Side-chain replacements in a minibinder against an MmcQ/YjbR family protein

The target was a bacterial DNA-binding protein of the MmcQ/YjbR family, possibly a single domain of it.

Target sequence: MRRDFSKTEALMTSLRALCANLPGSEEYVMVHHPAFRVGKKPFAIAGLADTREEPTLTINLGPMMQGELLDDPRFVRSPYIGRHGWVTVQAKALKKVELQRLVLDSWRRVASKKHLKERDGDGIEER

The site comprised target strand residues Y28, M30, K41, P42, N60 and W86, and loop residues V31, K40, Y80, I81, R83 and H84. The binder was a 64-residue helical miniprotein.

Starting sequence: MSPYDRWFKALFKFYDVAKAKGLEKTPEFLKTRKESDDVMDGNLEDEKKAKIAAEILEKWLAKQ

Co-folded model of the target and the binder:
Amino acid sequence: MRRDFSKTEALMTSLRALCANLPGSEEYVMVHHPAFRVGKKPFAIAGLADTREEPTLTINLGPMMQGELLDDPRFVRSPYIGRHGWVTVQAKALKKVELQRLVLDSWRRVASKKHLKERDGDGIEER
Amino acid sequence: MSPYDRWFKALFKFYDVAKAKGLEKTPEFLKTRKESDDVMDGNLEDEKKAKIAAEILEKWLAKQ
């Protein structure tokens, strides 16, 4: 059965505003999920929790940051792709500044060196 | 469809199909999962990794 992602529209509106400032980002549909990609790689995926269909954000933080973040009970290892550094969190559990930071962190991990320079210039700090 | 989207699609279906059919402990499932994961963990260019890993999973899916 095809899921109705209309419940994610508020999250998508917030993501559109944030991603407008992230070079190379574009909105698209990834395997029926509303999502954002940079350089053909996804970095933010909107979905619905299995229970109550609450909007969720799925982002790629890599294995190290994922491990640190999973001590926070709001975050879970993403199904199937969690092995590759993805975490999932309900959108309503995030303050606006937390949403901004998580989306930026995922974009930074995925973005090319060129896109990173476009946002931060040549003097960006190594992470 | 990008190689990453192709890989994600194949990966989601690989796990969903195996779970629905009770195949998660079969030798062929475990071998396929390892082969695909090894490609993604290897040193090829990112798009080549995704393409090859997707093809491995799709081959298993075609047999189901």

All structures and outcomes here were computed, and no affinity was measured. Each design was built on and compared with the parent sequence, the best one up to that point.

Design 1. The S2->E, F12->M variant had improved predicted binding and became the parent sequence. In the binder's opening loop, E2 rested against target K40, where serine had hydrogen-bonded to the backbone. On helix 1, flexible M12 kept the contact with target Y80. Binder F8 traded target P42 and W86 for V31, suggesting a resettled helix, but neither replacement could be credited alone.

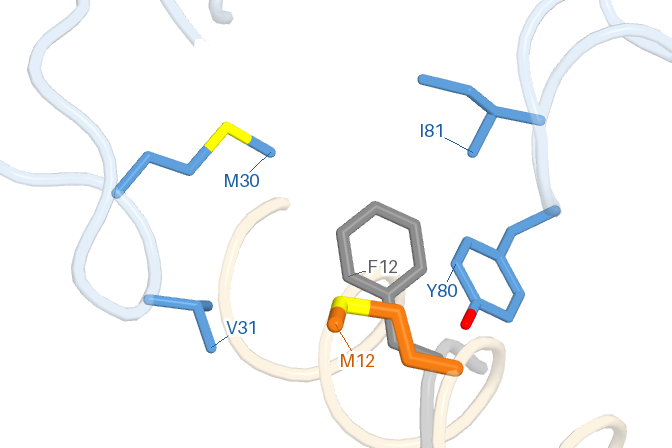
F12->M near target M30, V31, Y80 and I81, with the old side chain gray, the new one orange and target residues blue. Here and below, any dashes link polar atoms that lie close in one sampled model; a bond that most other predictions lack is treated as absent in the text.

Design 2. Per the model, D37->Q on helix 2 probably did not alter affinity, and it was not kept. Aspartate had formed a salt bridge with target R83. Neutral glutamine hydrogen-bonded to that residue and touched target H84, which may have made up for the lost charge pairing.

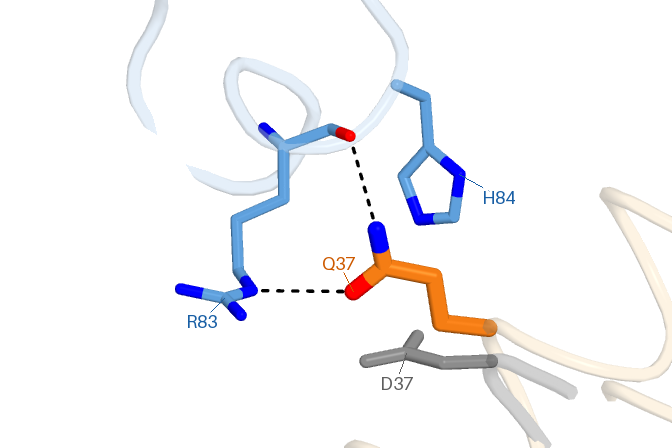
D37->Q with target R83 and H84.

Design 3. Next to the parent sequence, the M40->L, E47->D variant was predicted to bind equally well, and was set aside. Branched leucine on helix 2 gave up most of methionine's contact with target H84. Either acid at position 47 on helix 3 only grazed target K40. Both positions seemed peripheral.

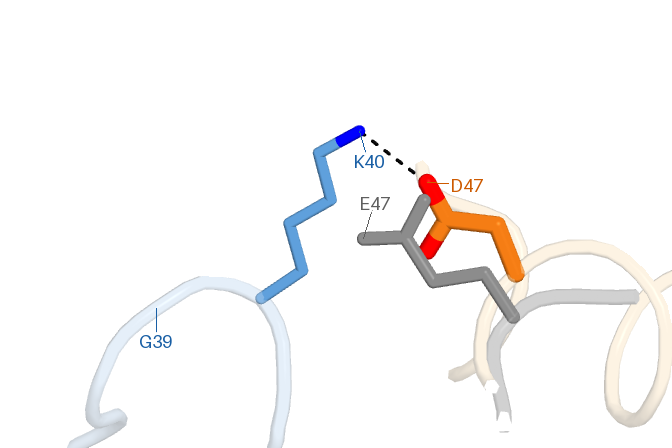
E47->D beside target G39 and K40.

Design 4. The Y15->M variant showed poorer predicted binding. Methionine on helix 1 still met target Y80, but binder D16 lost its packing there and binder L11 left target I81. A flat ring may have supported this patch better than a flexible chain.

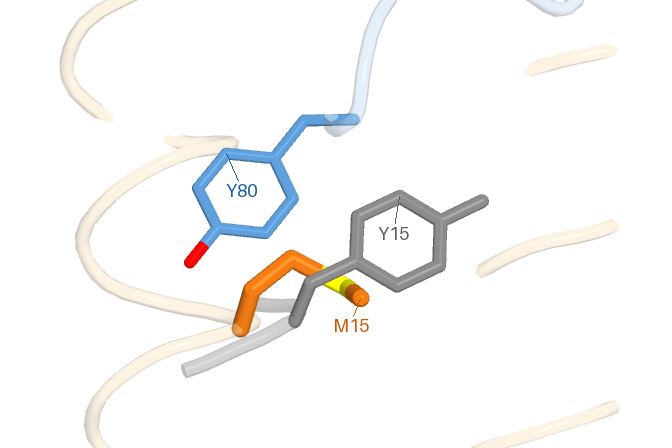
Y15->M against target Y80.

Design 5. The Y4->Q form was expected to grip the target far less tightly, and no reliable complex emerged. Near the start of helix 1, tyrosine had lain against target K41 and P42. Glutamine presumably lacked the broad face needed to cover a proline ring and a lysine's hydrocarbon stem.

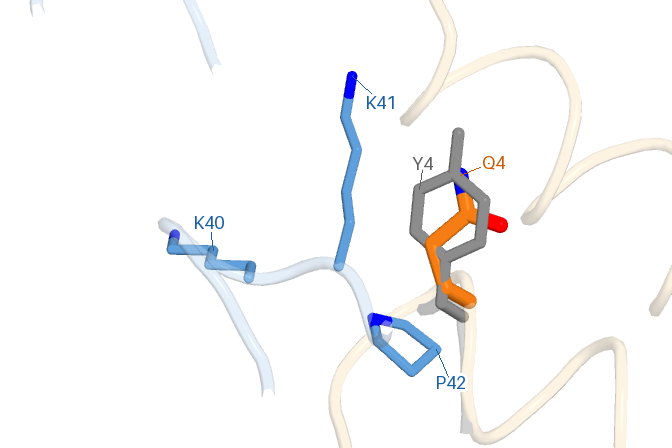
Y4->Q near target K40, K41 and P42.

Design 6. Relative to the parent sequence, D5->E with Y15->R made a much poorer binder in the model, with no dependable placement. On helix 1, D5 had hydrogen-bonded to target Y28, and Y15 had leaned on target Y80. The longer acid could have overshot its partner, or arginine could have substituted badly for the ring.

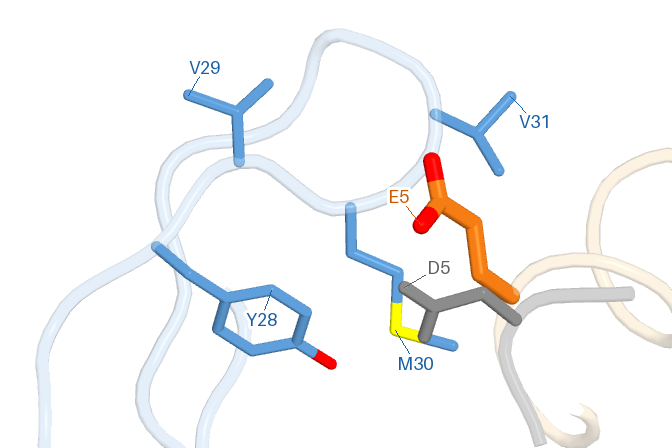
D5->E beside target Y28, V29, M30 and V31.

Design 7. Predicted binding of the F8->Q variant was severely impaired, and its position on the target was uncertain. From helix 1, phenylalanine had contacted target M30, V31 and I81. These nonpolar side chains offered an amide little hydrogen bonding, a likely reason for the loss.

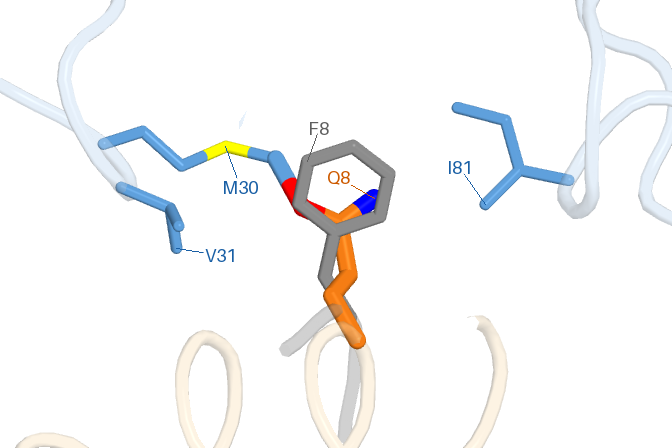
F8->Q among target M30, V31 and I81.

Design 8. Per the model, D37->Y with M40->E probably lowered affinity greatly, leaving no credible binding geometry. The pair removed helix 2's salt bridge from D37 to target R83 and its methionine contact with target H84. Earlier designs had tolerated weakening each, so tyrosine's bulk or the new acid seemed a likelier cause.

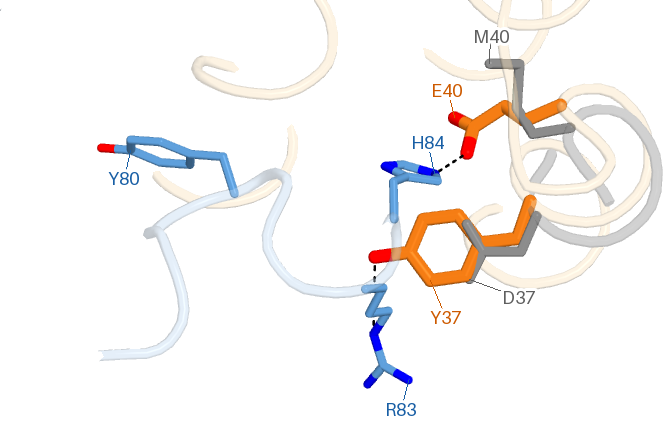
D37->Y and M40->E near target Y80, R83 and H84.

Design 9. The D16->Y, D46->V variant was computed to bind far worse than the parent sequence. On helix 1, tyrosine lost aspartate's hydrogen bond to target Y80 and found no lasting partner. On helix 3, valine could not keep the salt bridge to target K41, and binder Y4 also lost that lysine. Either missing acid might have been responsible.

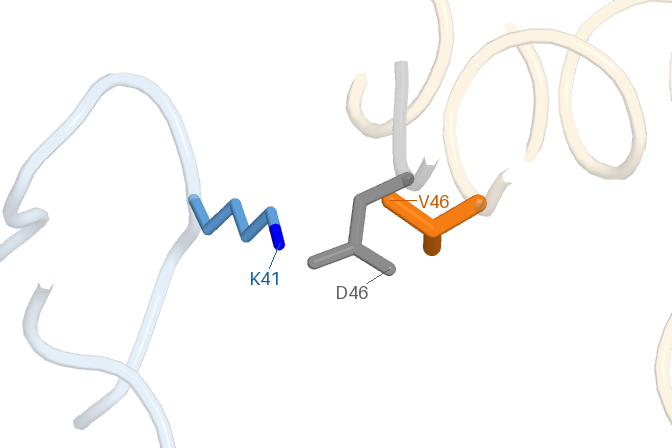
D46->V beside target K41.

Design 10. The Y4->T variant showed much poorer predicted binding and could not be placed reliably. Short, branched threonine kept a hydroxyl but probably could not span target K41 and P42. As with glutamine, this pointed to a need for the ring.

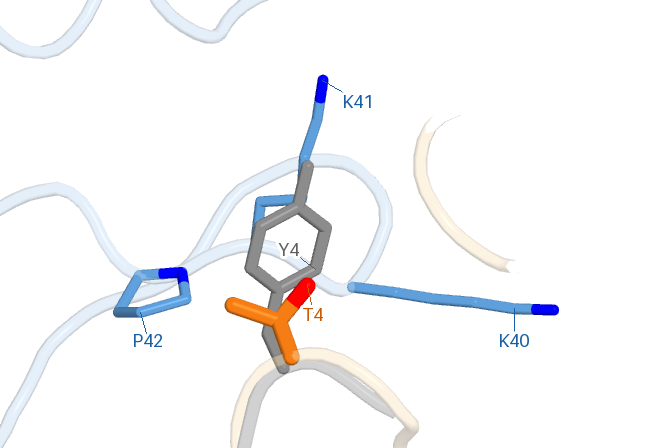
Y4->T near target K40, K41 and P42.

Design 11. The W7->N form was expected to grip just as tightly, and the parent sequence stayed. Tryptophan on helix 1 had touched target I81 and H84, whereas asparagine made no persistent contact. Binder L11 also lost target Y80 and I81. The contacts did not explain why this cost so little.

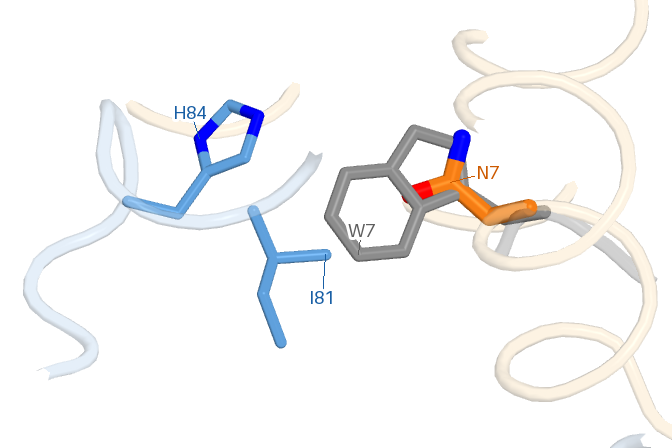
W7->N near target I81 and H84.

Design 12. Relative to the parent sequence, E2->D with A62->E gave a far poorer predicted binder. The shorter loop acid left target K40 for a salt bridge with target R37, while position 62 on helix 3 stayed out of contact. The hydrogen bond from binder D5 to target Y28 disappeared, as did the bridge from binder D41 to target R83. Design 2 had tolerated both losses, so the cause remained unclear.

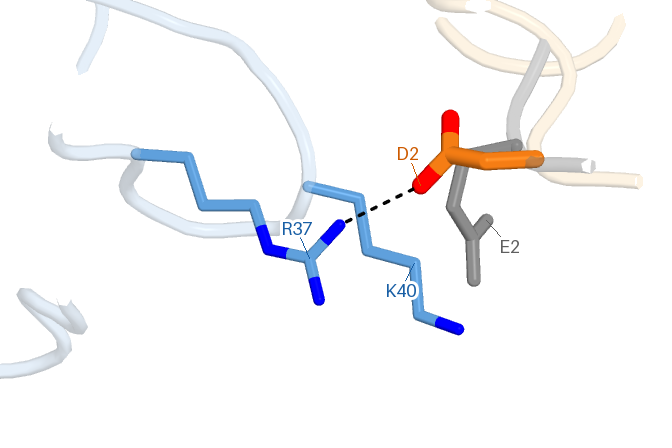
E2->D with target R37 and K40.

Design 13. Modelled binding of the L11->A, Y15->F variant was impaired. On helix 1, leucine had reached target Y80 and I81, but alanine only brushed Y80. Phenylalanine preserved the ring contact with Y80. Lost nonpolar bulk was a plausible cause, though the missing tyrosine hydroxyl could also have mattered.

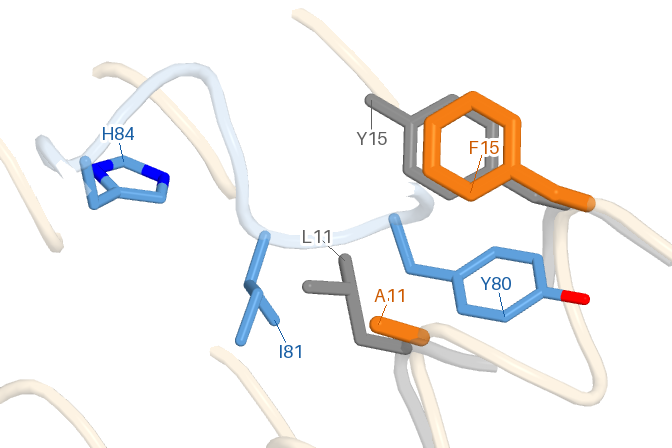
L11->A and Y15->F near target Y80, I81 and H84.

Design 14. Per the model, E2->H with Y15->H probably reduced affinity sharply. The histidines still touched target K40 and Y80, respectively, but binder D16 no longer packed against Y80, as in design 4. The smaller, more polar ring at 15 may have suited that patch poorly, although the loop replacement could have contributed.

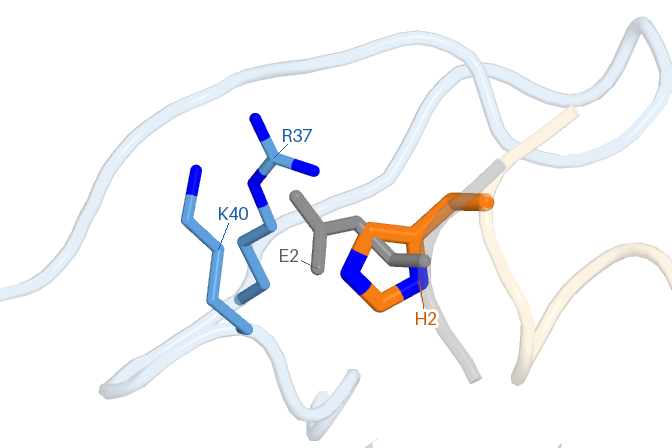
E2->H near target R37 and K40.

Design 15. The F8->V variant was predicted to bind better and became the parent sequence. Valine retained target M30 and I81, while binder M12 picked up the contact with target V31. Taken with design 7, this suggested that position 8 needed nonpolar character, and that a compact side chain let helix 1 fit more closely.

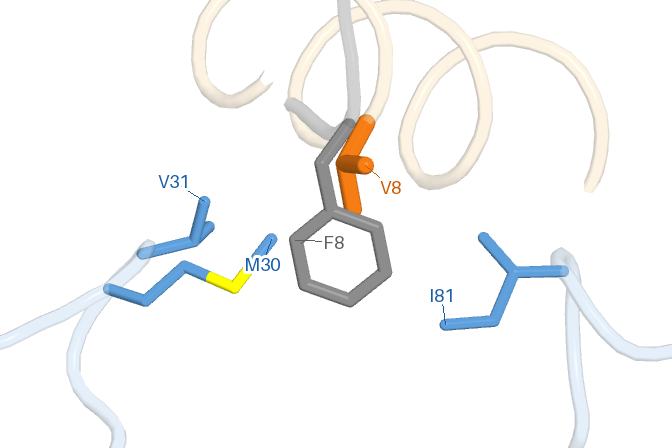
F8->V among target M30, V31 and I81.

Design 16. The Y4->E, D41->N variant showed far poorer computed binding, with no trustworthy complex. In the new parent sequence, Y4 covered target K41, P42 and W86 and hydrogen-bonded to W86. Binder D41 on helix 2 paired with target R83. That bridge had been lost harmlessly in designs 2 and 3, making the tyrosine's removal the likelier cause.

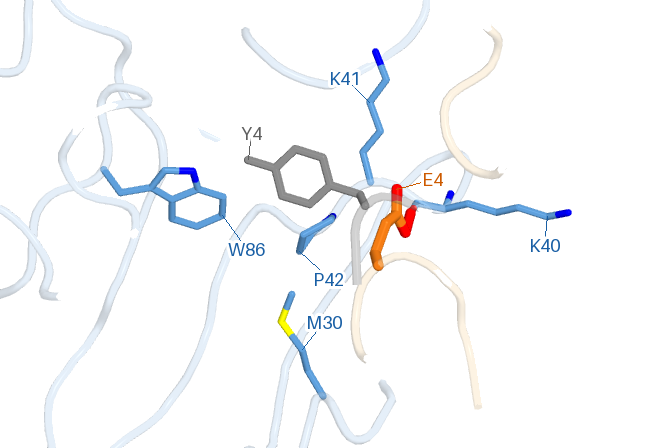
Y4->E near target M30, K40, K41, P42 and W86.

Design 17. The E2->A, A50->G form was expected to grip more tightly and became the parent sequence. Alanine gave up most of glutamate's contact with target K40, and position 50 on helix 3 had no steady target partner before or after. Binder R33 gained packing against target R83, but that had also appeared in neutral and poorer designs. The contacts left the gain unexplained.

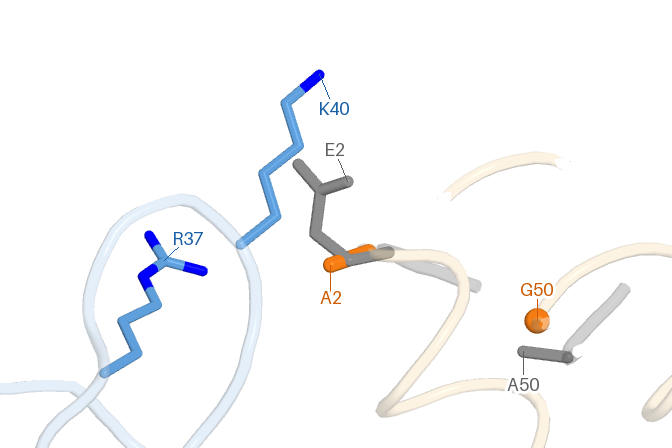
E2->A and A50->G, with target R37 and K40 shown.

Design 18. Relative to the parent sequence, L11->F with R33->Q made a much poorer predicted binder, whose placement was unresolved. Leucine on helix 1 had rested on target I81, and arginine on helix 2 had lain against target R83 despite their like charges. Phenylalanine may have crowded the interface, or the lost arginine contact may have outweighed any relief from repulsion.

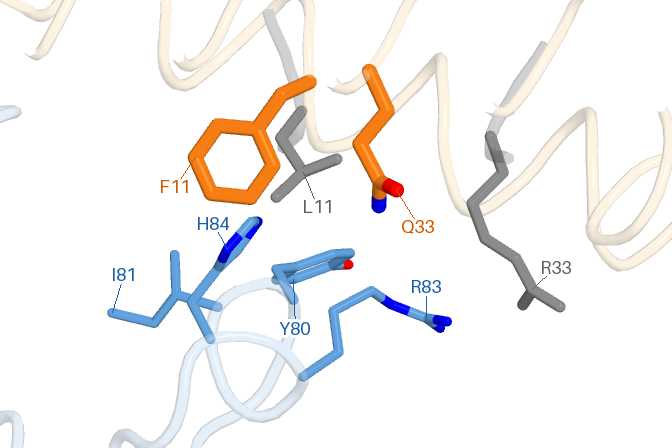
L11->F and R33->Q near target Y80, I81, R83 and H84.

The best overall was design 17, which differed from the start by S2->A, F8->V, F12->M and A50->G. Its predicted binding was far better than the start's, and its interface was modelled with confidence.

Final sequence: MAPYDRWVKALMKFYDVAKAKGLEKTPEFLKTRKESDDVMDGNLEDEKKGKIAAEILEKWLAKQ

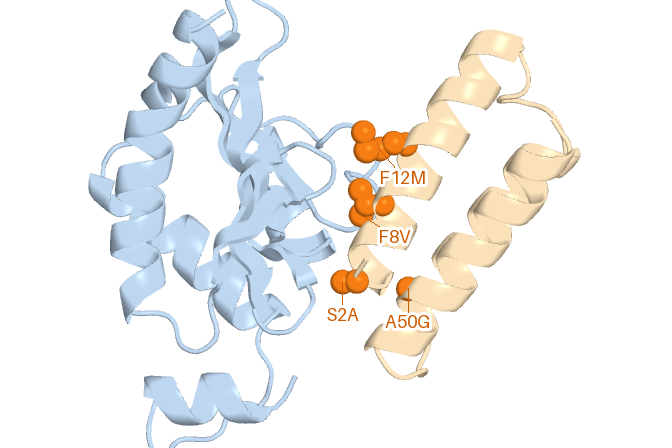
The final complex, with the target pale blue, the binder pale orange and side chains that differ from the start as orange spheres.

The predictions favored an interface carried mainly by binder helix 1. The clearest preferences were tyrosine at 4, covering target K41, P42 and W86, a compact nonpolar residue at 8, against target M30 and I81, and tyrosine at 15, against target Y80. Binder L11 on target I81 and M12 on target V31 and Y80 completed this surface, though neither was tested alone.

The favored designs also kept binder D5, D16 and D46, paired with target Y28, Y80 and K41, respectively. Evidence for these acids came only from double replacements. On helix 2, either aspartate or glutamine at 37 suited target R83, while binder positions 7, 40 and 47 tolerated some change.

The predictions argued against small or polar substitutes for Y4, a polar side chain at 8 and methionine at 15. Less directly, they disfavored shrinking or enlarging L11 and combining a bulky residue at 37 with an acid at 40.